Interviewer: The target is a lysozyme inhibitor LprI N-terminal domain-containing protein from Pseudoalteromonas: MIKTINIFLFFTIVFSYETLARSEALTDCSHLESDHPQKAKRYLMCLDGNIELLERSRQTWITKLLMDTEELEKNTGNTQLMPIIKRSLLSQSRYMEDSCKWRYLKELPNSTRAAKVFKRCKISFLQQHAQELQANF

The starting antibody Fv, numbered sequentially along each chain, is: VH: EVQLVESGGGLVQPGGSLRLSCAASGFISLFAFTHWVRQAPGKGLEWVAGIRGDGVSAYYADSVKGRFTISADTSKNTAYLQMNSLRAEDTAVYYCARMDRDKLDNRDYWGQGTLVTVSS VL: DIQMTQSPSSLSASVGDRVTITCRASQDIDNWLAWYQQKPGKAPKLLISWASSLQSGVPSRFSGSGSGTDFTLTISSLQPEDFATYYCQQFWSSRLTFGQGTKVEIK

Folding the sequences together gives this model.
Amino acid sequence: MIKTINIFLFFTIVFSYETLARSEALTDCSHLESDHPQKAKRYLMCLDGNIELLERSRQTWITKLLMDTEELEKNTGNTQLMPIIKRSLLSQSRYMEDSCKWRYLKELPNSTRAAKVFKRCKISFLQQHAQELQANF
Amino acid sequence: EVQLVESGGGLVQPGGSLRLSCAASGFISLFAFTHWVRQAPGKGLEWVAGIRGDGVSAYYADSVKGRFTISADTSKNTAYLQMNSLRAEDTAVYYCARMDRDKLDNRDYWGQGTLVTVSS
Amino acid sequence: DIQMTQSPSSLSASVGDRVTITCRASQDIDNWLAWYQQKPGKAPKLLISWASSLQSGVPSRFSGSGSGTDFTLTISSLQPEDFATYYCQQFWSSRLTFGQGTKVEIK
């Protein structure tokens, strides 16, 4: 029983890593991409759907990291790890926002192209961060 | 820090139109949505519409879809709610809110609300 | 849309009582749930985000729990200033929804 629970926990971690690395087959939005302004709106909404999926995945892994770190600090008494992890997560979030923001601003006043560039940028960062959170180094 | 100020509420007849504004001061994240949430007298909170900080992606409650339009002017840090074909059941205090949801940086900003009254 | 059902719709309690409010989502929303407090004539105030994360400046007597579809807000020792209406709200979808509210009255 205890061994089965431990095996399940390890399998869940490995399974979650493989599942998130595959990204549950994000929606292919490429067939909606168009120069036509009204069709561009459907493309942007499709990209938003992928952003939502990736944010859910990323937040799941952040939650797990923070919970595991809290347990480790409780068991060892080491309080140095949590502040560094939180600072790392905050720095990633700020870097992602600013990296996508300047690419957005560069495209103005073409707001449709600006939104496209921002959303594609955000998707790229979210995918990379979710993969990083699962990786063994 | 971020402050939100709504304006544009008032008394209007059924079938009329109003335009609400939500002006923000301070920094606005492109991750954050601007939302309109209304509350009829003696009733609960009802989400009405939301728009991403990029000013393009907009979402609507079914009760207002086709009648209300949310928009944003990112250069002015201002969101708008154009309300057309108003009905008595649209009578409410309308709040604008900015919600930034990140596990490490959760922030909510709410205005104090603007009253919209739809009656003959 | 994701429906949020709160229980009870109202309650009366004495200062010092433990108060429990529940919220059920019509689908799995993981922990993407917020709790708000609203006093008459005021805008809603965020108490808890991500089901259990207490916002800065919110007293520690407030706590949240749950994930998936069932969520609970607890006030461990009710205070006179806790007289208010409480709302749960999901942000799993970009189309937000609120519970219908729970009015907490002090006996």

Designer: Every structure and binding outcome here comes from prediction, with nothing measured.

Interviewer: What does VH D54->L do in CDR-H2?

Designer: Predicted affinity rises, and this becomes the working design. The aspartate has a salt bridge to target K119 and a backbone hydrogen bond to Y104. Leucine gives those up but lies against both Y104 and F118, suggesting that this aromatic patch prefers a nonpolar partner. Nearby, VH R52 gains a salt bridge to target E55.

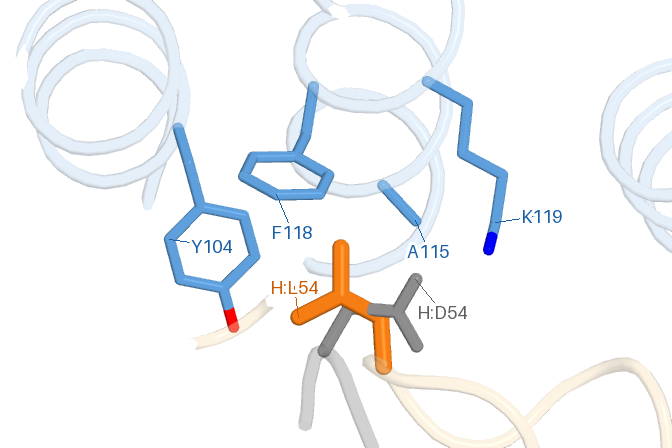
VH D54->L, with the old side chain gray, the new one orange, and target Y104, A115, F118 and K119 blue. In every panel, a dashed line is a polar contact in that particular model; the text counts only contacts that most of the models share.

Interviewer: And VH L30->F, in CDR-H1?

Designer: Predicted affinity holds level, so leucine stays. Either side chain touches target K101, Y104 and F118. A backbone hydrogen bond to target E97 disappears, while VH R107 gains a salt bridge to that glutamate.

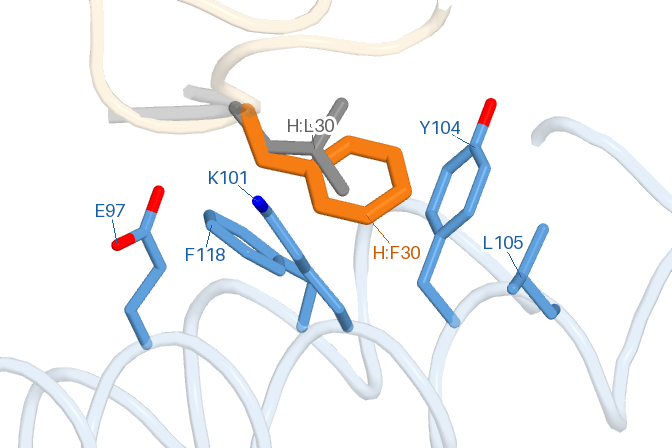
VH L30->F beside target E97, K101, Y104 and F118.

Interviewer: How does VH V56->P fare in CDR-H2?

Designer: It raises predicted affinity and is kept. Valine touches target L44 and K119, whereas proline settles against the helix bearing K41, L44 and M45. The backbone hydrogen bond to target K119 passes from VH G53 to VH G55. Proline's rigid ring may shape the loop to suit that helix.

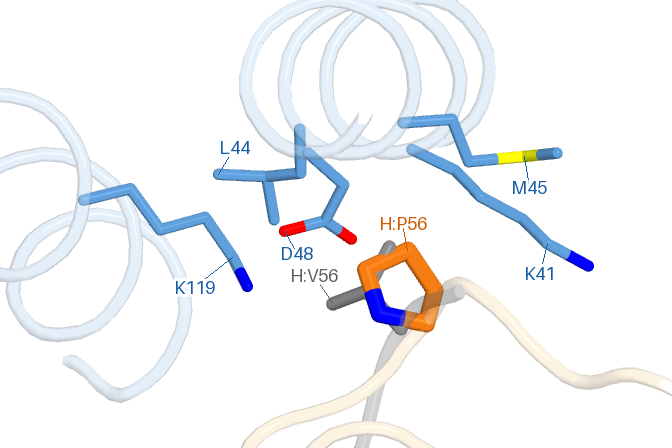
VH V56->P with target K41, L44, M45 and K119.

Interviewer: What about VH R52->Q/K103->W, spanning CDR-H2 and CDR-H3?

Designer: Predicted affinity falls, and the pair is dropped. Glutamine trades the arginine's salt bridge to target E55 and contact with D48 for a hydrogen bond to K119. Tryptophan keeps the lysine's contact with target I62 and adds Q59 and L66. Losing positive charge near an acidic surface may hurt, but this trial cannot separate the substitutions.

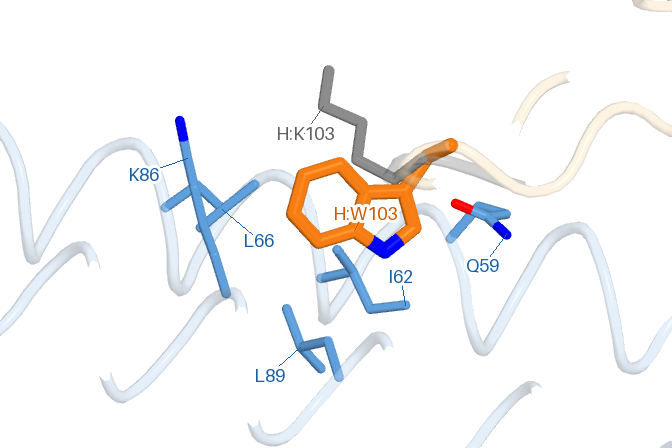
VH K103->W among target Q59, I62 and L66.

Interviewer: What happens with VL S93->N, in CDR-L3?

Designer: There is no real change in predicted affinity, and serine remains. It only grazes target R56, and asparagine merely brushes E52 and R56, so neither seems to contribute much.

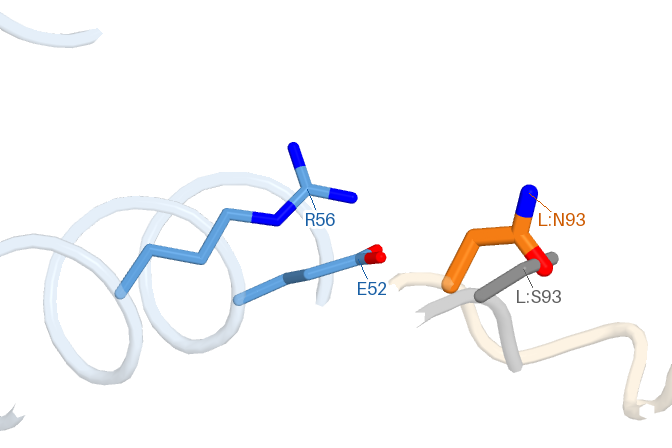
VL S93->N near target E52 and R56.

Interviewer: Back in CDR-H2, what does VH L54->W do?

Designer: It lowers predicted affinity, so the working design keeps leucine. Leucine nestles against target Y104, A115 and F118, while tryptophan finds no lasting contact. Being hydrophobic is apparently not enough, and the indole may be too large to sit there.

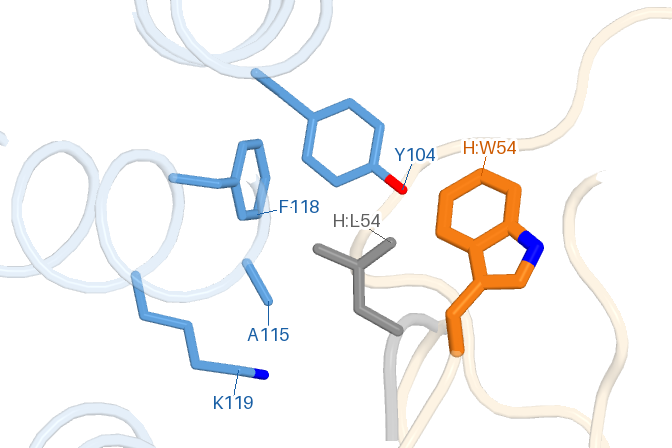
VH L54->W with target Y104, A115, F118 and K119.

Interviewer: And VH F33->R/VL S94->N, in CDR-H1 and CDR-L3?

Designer: Predicted affinity rises, and both are carried forward. The phenylalanine has no stable partner on the target, but arginine forms a salt bridge with E55. Asparagine hydrogen-bonds to target E52, which serine hardly reaches, while VL W32 loses contact with target E55. Both new side chains suit this acidic stretch, and this trial alone cannot say which matters.

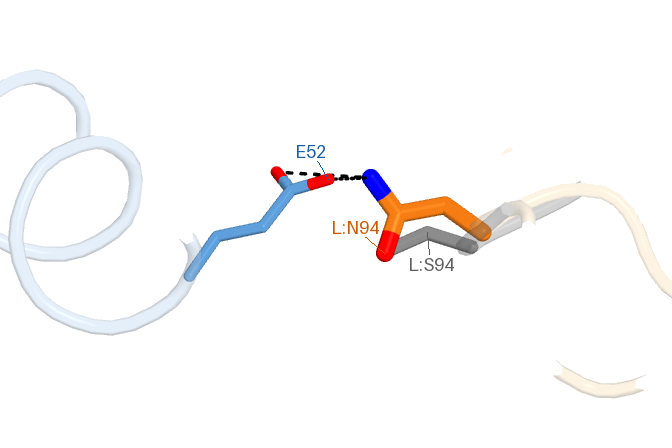
VL S94->N beside target E52.

Interviewer: In the same loops, what about VH S29->I/VL N94->L?

Designer: Predicted affinity falls sharply, and neither is kept. The serine's hydrogen bond to target E97 goes, with isoleucine making no steady contact. Leucine rests against target E52 but cannot hydrogen-bond as asparagine does. VH F27, L30 and F31 also each lose some packing. Either substitution could be responsible on this evidence.

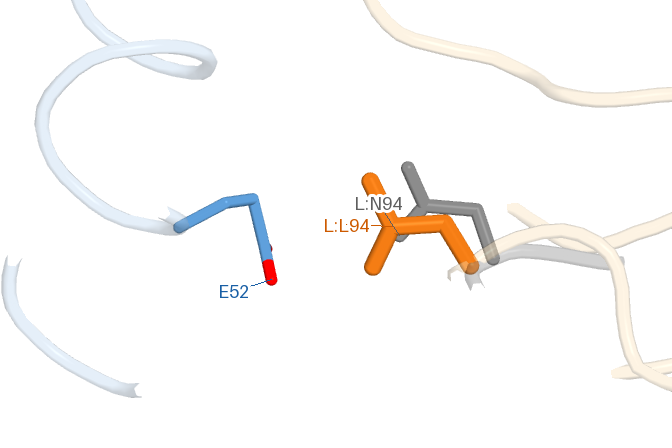
VL N94->L beside target E52.

Interviewer: How does VH L30->F fare on the current working design?

Designer: Again predicted affinity is about the same, and leucine stays. Phenylalanine adds target K101 to the existing contacts with Y104 and F118, but VH L54 loses touch with target A115. The larger ring seems to offer no net benefit.

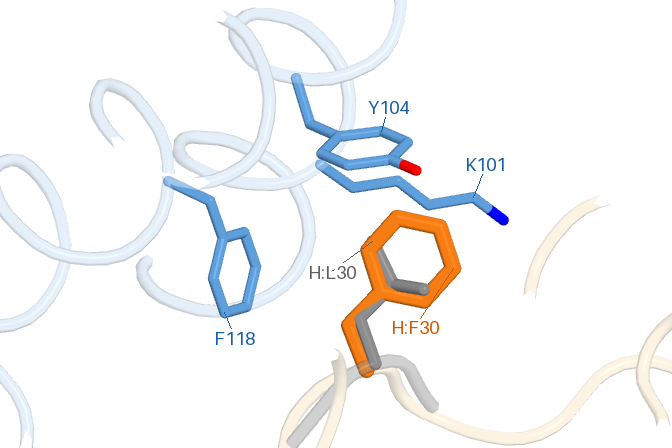
VH L30->F with target K101, Y104 and F118.

Interviewer: What does VH D102->E do in CDR-H3?

Designer: It leaves predicted affinity essentially unchanged, so aspartate remains. Glutamate retains the salt bridge to target K122 and adds one to R58, plus a backbone hydrogen bond to S93. Both acids sit near the like charge of target E55. The contacts do not explain why the additions bring no gain.

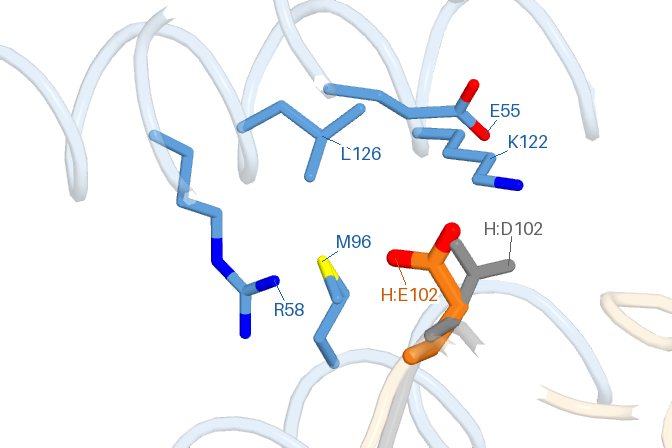
VH D102->E among target E55, R58 and K122.

Interviewer: And VH F31->V/VL W32->A, in CDR-H1 and CDR-L1?

Designer: The fall in predicted affinity is large, and both aromatics stay. Valine still touches target F118 and K122 but loses the phenylalanine's reach to M96 and E97. Alanine gives up the tryptophan's packing against target R56 and Q59. The salt bridge from VH R33 to target E55 also goes, though others form. Lost aromatic surface is a likely cause, with each substitution's share unknown.

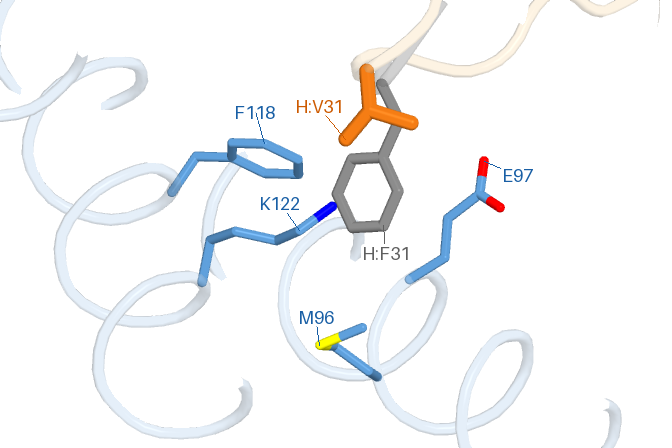
VH F31->V with target M96, E97, F118 and K122.

Interviewer: What happens when VH L54->D restores the starting residue?

Designer: Predicted affinity falls, so leucine is retained. Aspartate touches and hydrogen-bonds to target Y104, but lacks leucine's contacts with A115 and F118. Together with the tryptophan result, this points to a medium-sized nonpolar side chain as the best fit tried.

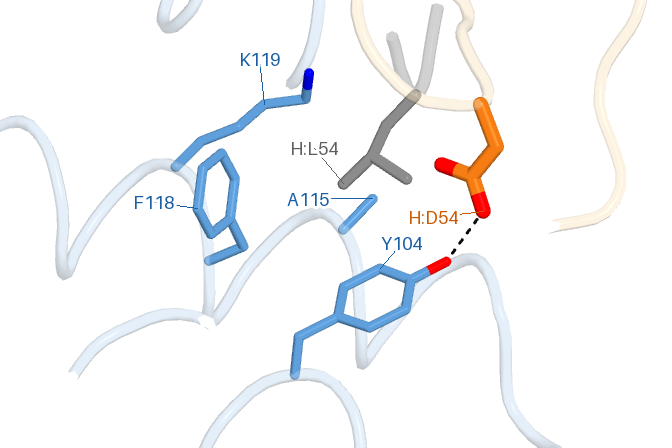
VH L54->D with target Y104, A115, F118 and K119.

Interviewer: How about VH L104->F, in CDR-H3?

Designer: Predicted affinity barely moves, and the substitution is not adopted. Leucine leans on target L89, while phenylalanine also reaches I62, K86 and L90. Why that broader footprint brings no benefit is unclear from the contacts.

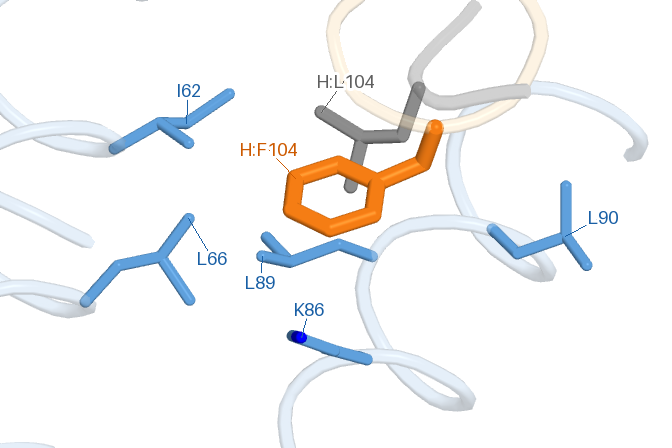
VH L104->F among target I62, K86, L89 and L90.

Interviewer: What does reverting with VL N94->S do?

Designer: Predicted affinity stays level, and the working design keeps asparagine. The hydrogen bond to target E52 fades to a glancing touch at no evident cost. That suggests VH R33 supplies most of the gain from the earlier paired substitution.

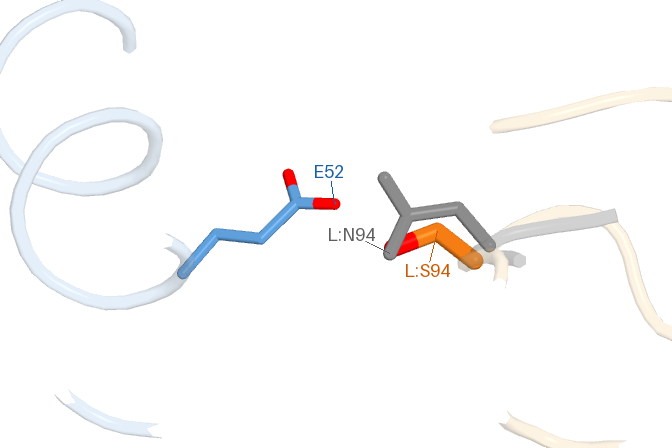
VL N94->S beside target E52.

Interviewer: And VH S29->I by itself?

Designer: Predicted affinity falls steeply, so serine stays. Its hydrogen bond to target E97 is lost, and isoleucine finds no stable partner. As before, VH F27, L30 and F31 lose their contacts with target K101, F118 and M96, respectively. This substitution alone is enough for a large loss, probably because the small polar serine helps position CDR-H1.

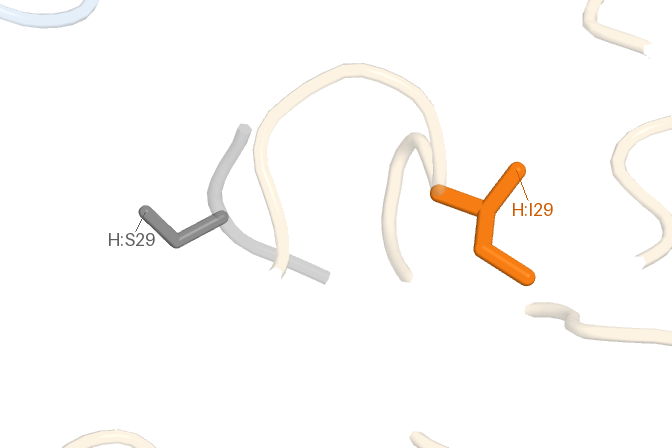
VH S29->I, with the old binder overlaid on the new pose and no target residue near enough to draw.

Interviewer: Which design is best overall?

Designer: The one carrying VH F33->R/D54->L/V56->P and VL S94->N. Its predicted affinity is far above the starting design's, and its interface is modelled with confidence: VH: EVQLVESGGGLVQPGGSLRLSCAASGFISLFARTHWVRQAPGKGLEWVAGIRGLGPSAYYADSVKGRFTISADTSKNTAYLQMNSLRAEDTAVYYCARMDRDKLDNRDYWGQGTLVTVSS VL: DIQMTQSPSSLSASVGDRVTITCRASQDIDNWLAWYQQKPGKAPKLLISWASSLQSGVPSRFSGSGSGTDFTLTISSLQPEDFATYYCQQFWSNRLTFGQGTKVEIK

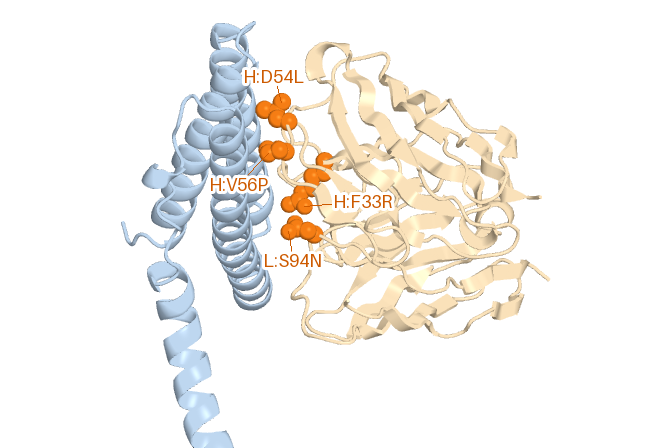
The final complex, with the target pale blue, the binder pale orange, and side chains that differ from the start as orange spheres.

Interviewer: What does this target want from a binder?

Designer: The predictions favor well-fitted nonpolar side chains beside specific polar contacts. Leucine at VH 54 suits the target patch of Y104, A115 and F118, and proline at VH 56 suits K41, L44 and M45. Serine at VH 29 hydrogen-bonds to target E97 and appears to support the neighboring loop contacts. Target E55 favors positive charge, supplied by arginines at VH 33 and VH 52, with the evidence clearer for VH 33. The aromatics VH F31, against target M96 and F118, and VL W32, against target R56 and Q59, look worth preserving, though they are only tested together.

The predictions argue against isoleucine at VH 29, aspartate or tryptophan at VH 54, shrinking both of those aromatics, and the pair VH R52->Q/K103->W. Similar side chains are tolerated at VH 30, 102 and 104 and at VL 93 and 94, but extra contacts there do not by themselves raise predicted affinity.